# Shaping an antibody around a phenylalanine loop

A phenylalanine sits in a short loop between helices of the target, a nucleoside triphosphate pyrophosphohydrolase (possibly a single domain of it). An antibody Fv gathers around this ring and the start of the next helix. All structures and binding effects described here are model predictions, and experiments might show something different.

Target sequence: MEIKAREEAYKMAIEKWGEKSQLEMAQEEATELALAVRKHIRNNNDASFSNLIEEIADTEIMIEQIVFMHRDFCFRQMVDSQKAFKITRLLKRISNKN

Starting antibody: VH: QVQLVESGGGLVKPGGSLRLSCVSSGFTFSKFGMSWVRQAPGGGLEWVANINSKGNQKYYVDSVKGRFTSSRDNTKNSLFLQLNSLRAEDTGIYYCTRKLNTIENWGQGTLVTVSS VL: DVVLTQSPLSLPVILGQPASISCRSSQSLVLSDGVNYLNWFQQRPGQSPRRLIYKASDRASGVPERFSGSGSGTDFTLEISRVEAEDVGIYYCMQTATVPWTFGQGTKVEIK

The two are predicted to dock like this:
């Protein structure tokens, strides 16, 4: 599905339920992802793998919706800049380990 | 038709203050982020301040941080920039701009001259 | 800060001939959505800038088809297929991929 179609769906969801409701849903999906990770570590089978895929998709959709909510500011730019900074810091930590 | 009209520029001594205003029309002001861009006498452009549609998230470039304050009144379709502790390098034309993911529209500009 | 370098800085042109302006970025302007956050603005003498191109290649509403943008990553080009007298002025590229947003130094287009 193209990003334009997803953004239209997010606009509709935010208009129907409000920003606070969508943020609460993002919190719920993050909790479900944490559980899915735990179950996959424990069970490491086809079912736990499929559930992990499902919860990653749900969480990515909610993250994308949060970025869309703040499109009237430089939110995506700031998120991407933070990711670049943190990855650079990670690489320095790796290169400094004995 | 989108219109952005700046005012409040003028001649001021170093260390002085000015308050710039921008009145908008032709769009739903409260749905758009706004920013201020200045143009130096040599033509160089600098994006100096950013404010979201609600007015509760703001960004300033380091050269003006602590000296410039942007605000908005969505009931009056107005954007403001308070310029304090002005320096010679602040001289230029200040543009009010409407933005979402990029600058979509520019005002006509208001001239700020900082000179002793 | 991201530095944008335009070339040439001065571009004398002949009416009816093509013109091309380059913009090079010190880092990639592609964000996580796959979009190039590079814009082109035109400033006619005595006027404020107006938007020509956004997302590297998308023409803004009301901009003539003779203006086109291309490129990706760090190298971008604005082309005018046949220069008209009204095209004189200064052209700026601007990046919106990284805060603070930054501009190229401008290219002055003049009729020979």
């Amino acid at each position: 599905m193209e990003i334009k179609a997803r953004e239209e769906a997010y606009k509709m969801a935010i208009e129907k339920w409000g920003e606070k409701s969508q943020l609460e849903m993002a919190q719920e999906e993050a909790t479900e992802l944490a559980l899915a990770v735990r179950k996959h570590i424990r069970n490491n089978n086809d079912a736990s793998f499929s559930n992990l895929i499902e919860e990653i998709a749900d969480t990515e959709i909610m993250i994308e919706q949060i970025v869309f909510m703040h499109r009237d500011f430089c939110f995506r730019q700031m998120v991407d800049s933070q990711k670049a900074f943190k990855i650079t810091r990670l690489l320095k930590r790796i290169s400094n380990k004995n | 038709q989108v219109q952005l009209v700046e005012s409040g520029g003028g001649l001021v001594k170093p260390g002085g203050s000015l308050r710039l205003s921008c009145v908008s029309s032709g769009f739903t002001f409260s749905k758009f982020g706004m920013s201020w861009v200045r143009q130096a006498p040599g033509g160089g452009l600098e994006w100096v301040a950013n404010i979201n549609s609600k007015g509760n998230q703001k960004y300033y470039v380091d050269s003006v941080k602590g000296r410039f304050t942007s605000s908005r009144d969505n009931t009056k379709n107005s954007l403001f920039l308070q310029l304090n502790s002005l320096r010679a390098e602040d001289t230029g034309i200040y543009y009010c701009t409407r933005k979402l993911n990029t600058i979509e529209n520019w005002g006509q500009g208001t001239l700020v001259t900082v000179s002793s | 800060d991201v530095v944008l370098t335009q070339s040439p800085l001065s571009l004398p042109v002949i009416l009816g001939q093509p013109a091309s302006i380059s913009c090079r970025s010190s880092q990639s302007l592609v964000l996580s959505d796959g979009v190039n956050y590079l814009n082109w603005f035109q400033q006619r003498p005595g006027q404020s800038p107006r938007r020509l191109i956004y997302k590297a290649s998308d023409r803004a509403s009301g901009v003539p088809e003779r203006f086109s943008g291309s490129g990706s990553g760090t190298d971008f080009t604005l082309e005018i297929s046949r220069v008209e007298a009204e095209d004189v002025g200064i052209y700026y590229c601007m990046q919106t991929a990284t805060v603070p947003w930054t501009f190229g130094q401008g290219t002055k287009v003049e009729i020979k």

HC marks the antibody's heavy chain and LC its light chain. Residues are numbered sequentially along each chain rather than by an antibody scheme.

At the outset, the HC loops meet target R71, D72 and F73, and HC K54 forms a salt bridge with target E19. The LC reaches target C74 and the helix bearing R76, Q77, M78 and D80. Each round tries a swap on the current lead, the best design so far.

## Round 1: HC K99→Y

HC K99, in CDR-H3, hydrogen bonds to the backbone of target D72. With tyrosine in its place, does predicted binding go up, go down or stay flat?

Up, by a large margin. The lysine's hydrogen bond is gone, but the tyrosine lies against target D72 and F73, and HC N101 gains a backbone-to-backbone hydrogen bond with target R71. A broad, fairly rigid ring probably fits this loop better than a flexible charged chain does. This variant becomes the current lead.

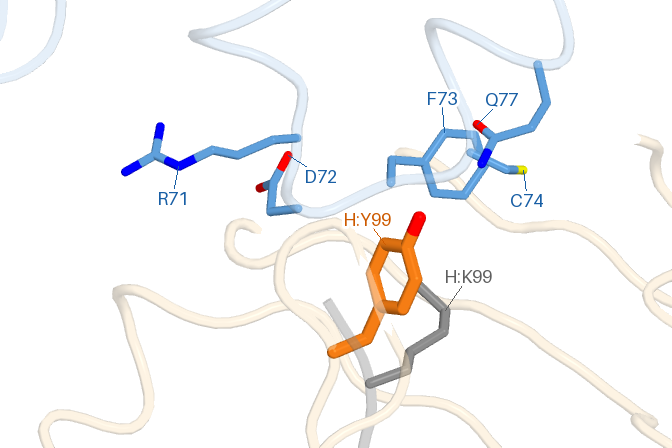
HC K99→Y near target R71, D72, F73 and C74, with the old side chain gray, the new one orange and target residues blue. Each close-up shows one of several predicted models, with close polar atoms joined by dashes; only those that persist from model to model count as bonds in the text.

## Round 2: HC Q57→M

HC Q57, in CDR-H2, rests against target F73. Is the methionine variant predicted to be a stronger binder?

No, it is expected to bind about as well. Methionine touches the same ring. The two side chains have similar reach, which may matter more here than polarity. The lead keeps Q57.

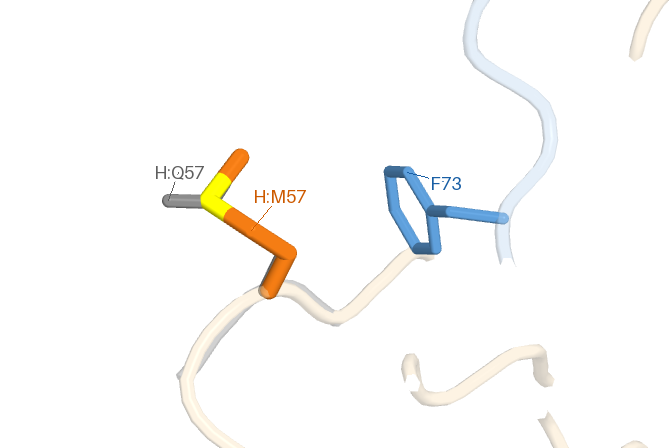
HC Q57→M beside target F73.

## Round 3: HC N50→R

HC N50 is another CDR-H2 residue in contact with target F73. How would modelled binding shift if it became arginine?

It would likely weaken. The arginine contacts target C74 instead. Elsewhere, HC Y99 hydrogen bonds to the target D72 backbone, LC V35 meets target I3, and LC K55 pairs with target E7. However, HC Y99 leaves F73, HC K54 loses its salt bridge to E19, and LC L31 leaves D80. The longer side chain seems to disturb the fit around the target loop, and N50 stays.

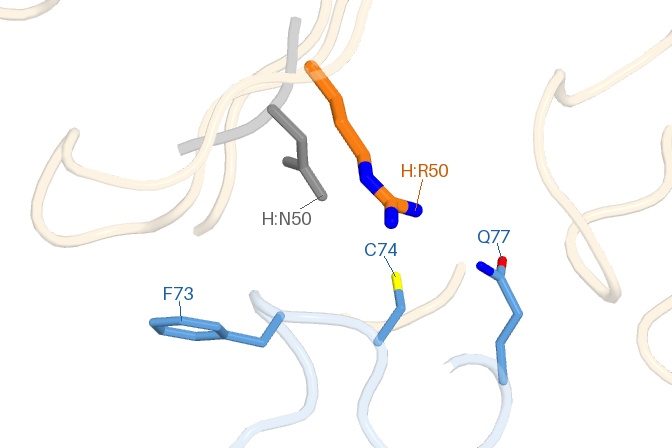
HC N50→R with target F73, C74 and Q77.

## Round 4: HC Y99→E

The lead's HC Y99 lies against target D72 and F73. Does glutamate send predicted binding up, down or nowhere?

Down. Glutamate makes no lasting contact with the target, and LC W101 loses its contact with target C74. Removing the ring is the likely cost, and a negative charge near the acidic D72 may add to it. The tyrosine is kept.

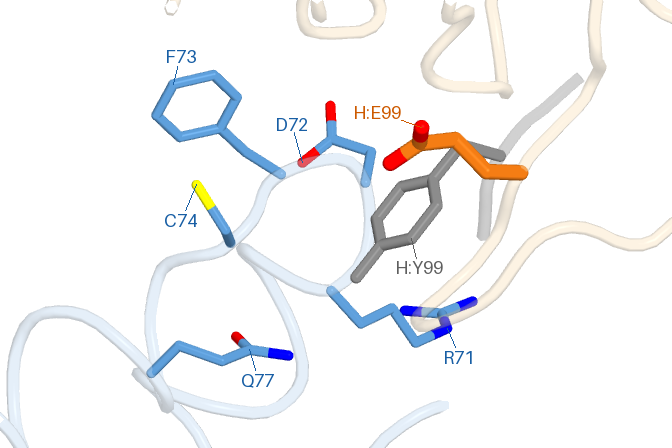
HC Y99→E near target D72, F73 and C74.

## Round 5: HC Y99→N

Asparagine offers a small, neutral replacement for the same tyrosine on target D72 and F73. Is this variant a stronger binder in the prediction?

No, it is a weaker one. Asparagine also fails to hold a target contact, and HC Y59 comes away from target F73 and M78. New contacts from HC W47 to target C74 and from LC D33 to target I3 do not compensate. Since a neutral residue also falls short, the missing ring is a better explanation than charge alone. Y99 remains.

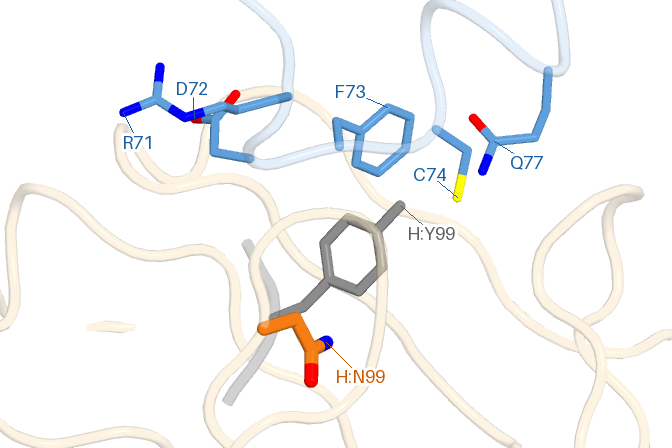
HC Y99→N near target D72, F73 and C74.

## Round 6: LC Y37→L

LC Y37, in CDR-L1, only grazes target R76 and Q77. What would leucine here do to computed binding?

It would likely weaken it. Leucine has no stable target contact. Although LC W101 picks up target Q77, LC L31 loses Q77 and D80, and LC S32 loses its hydrogen bond to target R76. Position 37 may therefore act indirectly, by influencing how its loop meets the helix. The lead is unchanged.

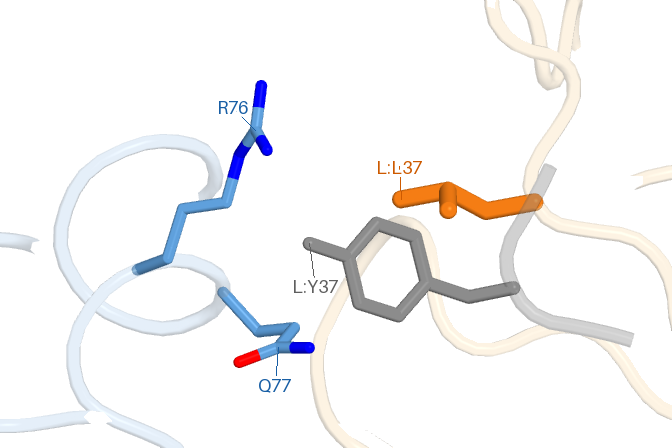
LC Y37→L near target R76 and Q77.

## Round 7: LC Y37→R

Now the tyrosine at the edge of target R76 and Q77 becomes arginine. Is the predicted effect up, down or flat?

Down. The swap puts a positive charge close to target R76, and repulsion is a plausible cause. HC Y59 also loses target M78, and LC L31 loses target D80. The arginine is not carried forward.

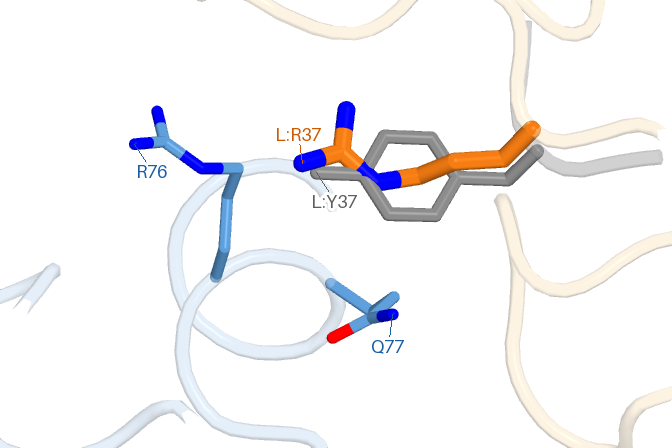
LC Y37→R near target R76 and Q77.

## Round 8: HC N52→K

HC N52, in CDR-H2, sits against target F73. Does lysine make a stronger predicted binder?

No, a far weaker one. Locally the lysine looks productive: it touches target H70, D72 and F73, hydrogen bonds to H70 and forms a salt bridge with D72. LC K55 also pairs with target E7, while HC K54 loses E19.

These contacts do not account for so large a drop. One possibility is that fitting in a long side chain and stripping water from its charge costs more than the new bonds repay. The lead keeps N52.

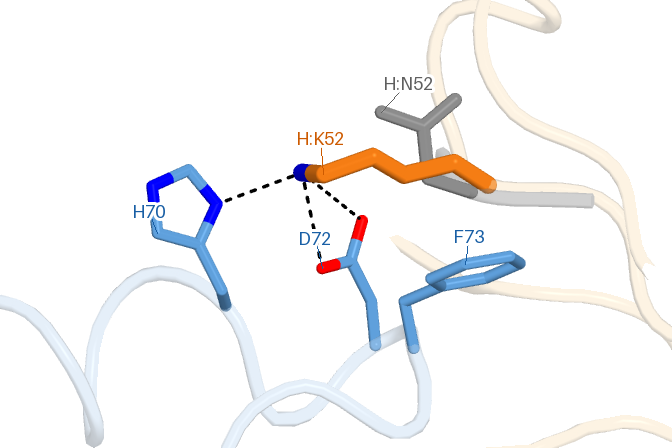
HC N52→K with target H70, D72 and F73.

## Round 9: HC K58→R

HC K58, in CDR-H2, just brushes target F73. How would predicted binding respond to arginine?

It would probably not shift. Arginine makes the same glancing contact and preserves the charge, so the target likely sees little difference. K58 stays.

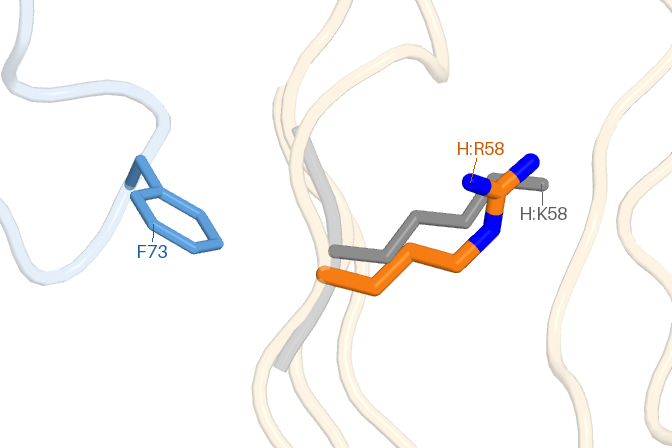
HC K58→R near target F73.

## Round 10: HC G33→K

HC G33, in CDR-H1, makes only faint contact with target D72. If lysine takes its place near that acidic residue, does predicted binding rise, fall or hold level?

It falls sharply. The variant has no reliably predicted binding position, so its contacts cannot be read. Glycine has no side chain, and it may leave room that the target loop needs or allow a backbone shape that lysine resists. The glycine is retained.

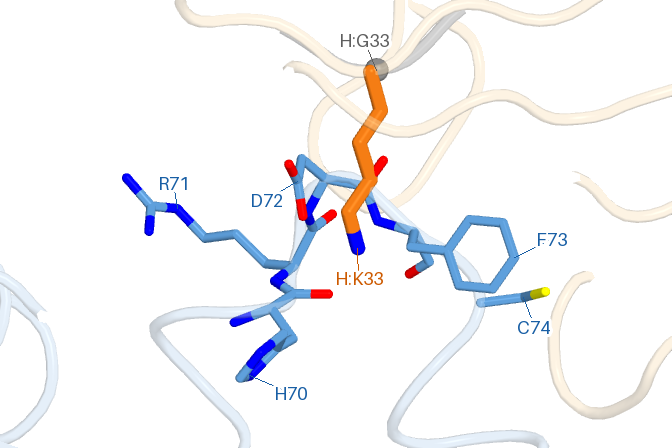
HC G33→K, laid onto the earlier design's pose, near target R71, D72 and F73.

## Round 11: LC Y37→F

Phenylalanine keeps the ring of LC Y37, which skims target R76 and Q77, and removes only its hydroxyl. Is the variant predicted to bind more strongly?

No, more weakly. The ring now rests on target R76, HC N50 hydrogen bonds to the target C74 backbone, and LC V99 meets target M78. But LC L31 loses target Q77, and LC S32 loses hydrogen bonds to target R76 and D80. As with leucine, a wholly nonpolar residue here seems to unsettle the neighboring CDR-L1 contacts. The lead stands.

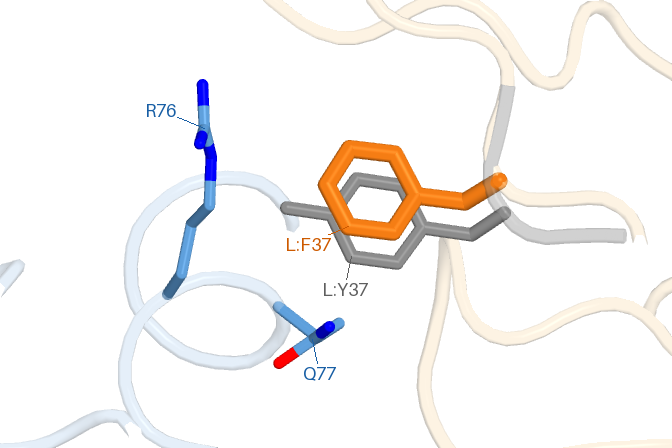
LC Y37→F near target R76 and Q77.

## Round 12: LC D58→A

LC D58, in CDR-L2, is only just within reach of target K4. How would modelled binding shift with alanine?

It would probably stay about the same. Alanine makes no consistent target contact. The opposite charges of D58 and K4 apparently contribute little at this outer edge of the site. The lead keeps D58.

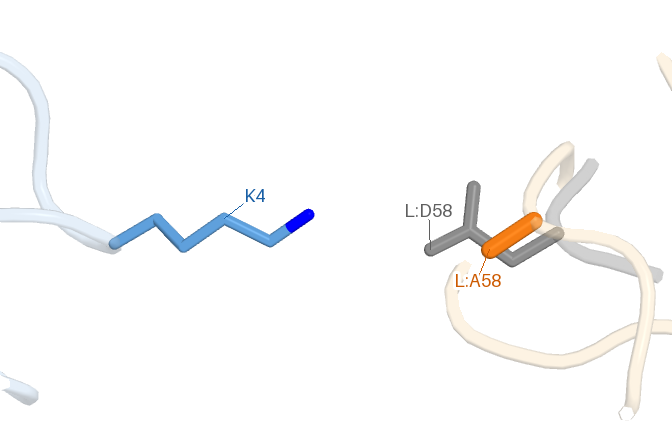
LC D58→A near target K4.

## Round 13: HC G33→R

The glycine at HC 33, marginally in contact with target D72, now becomes arginine. Does predicted binding go up, go down or stay flat?

Down, and steeply. Once again no dependable pose emerges. Both long, positive residues fare badly despite the nearby aspartate, which suggests a lack of space, though these swaps cannot separate size from charge or backbone effects. G33 stays.

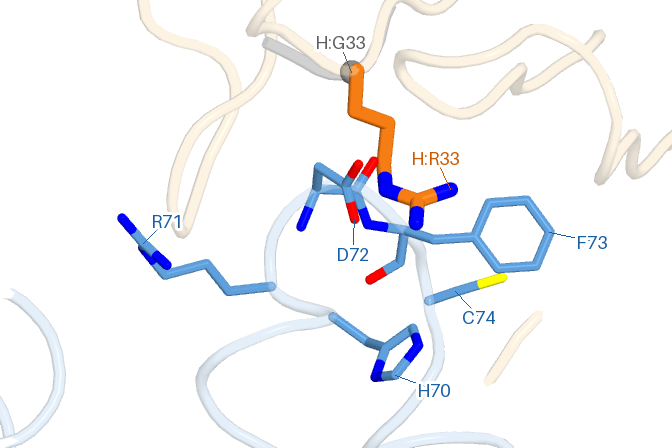
HC G33→R, laid onto the earlier design's pose, near target R71, D72 and F73.

## Round 14: LC Y37→H

Histidine puts a smaller, nitrogen-containing ring where LC Y37 lightly touches target R76 and Q77. Is this a stronger predicted binder?

Yes, stronger. The histidine itself holds no steady contact with the target, and the only gain elsewhere is LC D33 touching target I3, so the contacts offer little explanation. Like tyrosine, histidine is a polar ring that is usually uncharged. That may preserve the CDR-L1 arrangement disturbed by leucine, phenylalanine and arginine, with the smaller ring fitting more easily. This variant becomes the current lead.

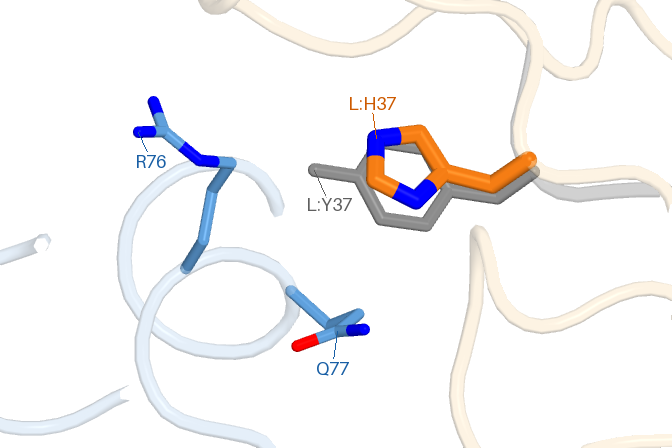
LC Y37→H near target R76 and Q77.

## Round 15: HC N50→R

HC N50 still rests on target F73 in the lead that now carries LC H37. How would predicted binding shift with arginine in this setting?

It would likely weaken, as it did before. This time the arginine touches target F73 and C74 and hydrogen bonds to Q77. HC N52 gains contact with target D72, while HC Y99 reaches C74 and hydrogen bonds to the D72 backbone. Against that, HC Y59 leaves C74, and LC D33 loses both target I3 and its salt bridge to target R76. In both settings, the bulky arginine appears to make contacts at the expense of established ones. N50 is kept.

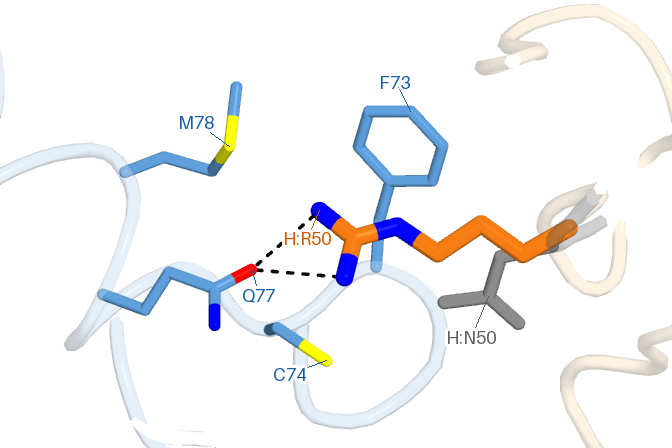
HC N50→R with target F73, C74, Q77 and M78.

## The resulting design

The best design carries HC K99→Y/LC Y37→H. It is predicted to bind far better than the starting antibody, with moderate confidence in the modelled interface.

Final antibody: VH: QVQLVESGGGLVKPGGSLRLSCVSSGFTFSKFGMSWVRQAPGGGLEWVANINSKGNQKYYVDSVKGRFTSSRDNTKNSLFLQLNSLRAEDTGIYYCTRYLNTIENWGQGTLVTVSS VL: DVVLTQSPLSLPVILGQPASISCRSSQSLVLSDGVNHLNWFQQRPGQSPRRLIYKASDRASGVPERFSGSGSGTDFTLEISRVEAEDVGIYYCMQTATVPWTFGQGTKVEIK

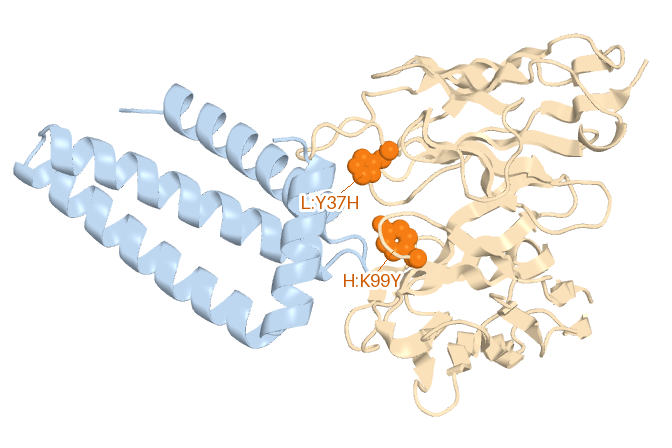
The whole final complex, with the target pale blue, the antibody pale orange and side chains that differ from the start as orange spheres.

## What this target wants

On the target's R71–C74 loop, the predictions favor close packing by neutral side chains. Tyrosine at HC 99, against target D72 and F73, gives the largest gain and outperforms lysine, glutamate and asparagine. HC N50, N52, Q57 and Y59 complete the surroundings of F73. Compact asparagines are preferred at 50 and 52 and glycine at nearby HC 33, while 57 also accepts methionine.

Other modelled contacts come from residues that are never swapped. HC S53 hydrogen bonds to target D72, HC K54 pairs with E19, HC L100 and N101 hold R71, and LC V99 and W101 cover C74. Along the target helix, LC L31 supplies a nonpolar surface, S32 and T96 supply hydrogen bonds, and D33 offers a negative charge to R76. Beside them, the predictions favor a polar ring at LC 37, with histidine ahead of tyrosine.

The predictions argue against long, positive side chains at HC 33, 50 and 52, even with target D72 close by, and against arginine or the nonpolar leucine and phenylalanine at LC 37. The swaps tried at the outlying HC 58 and LC 58 make little difference. Overall, the favored side chains fit the target loop while leaving the surrounding contacts in place.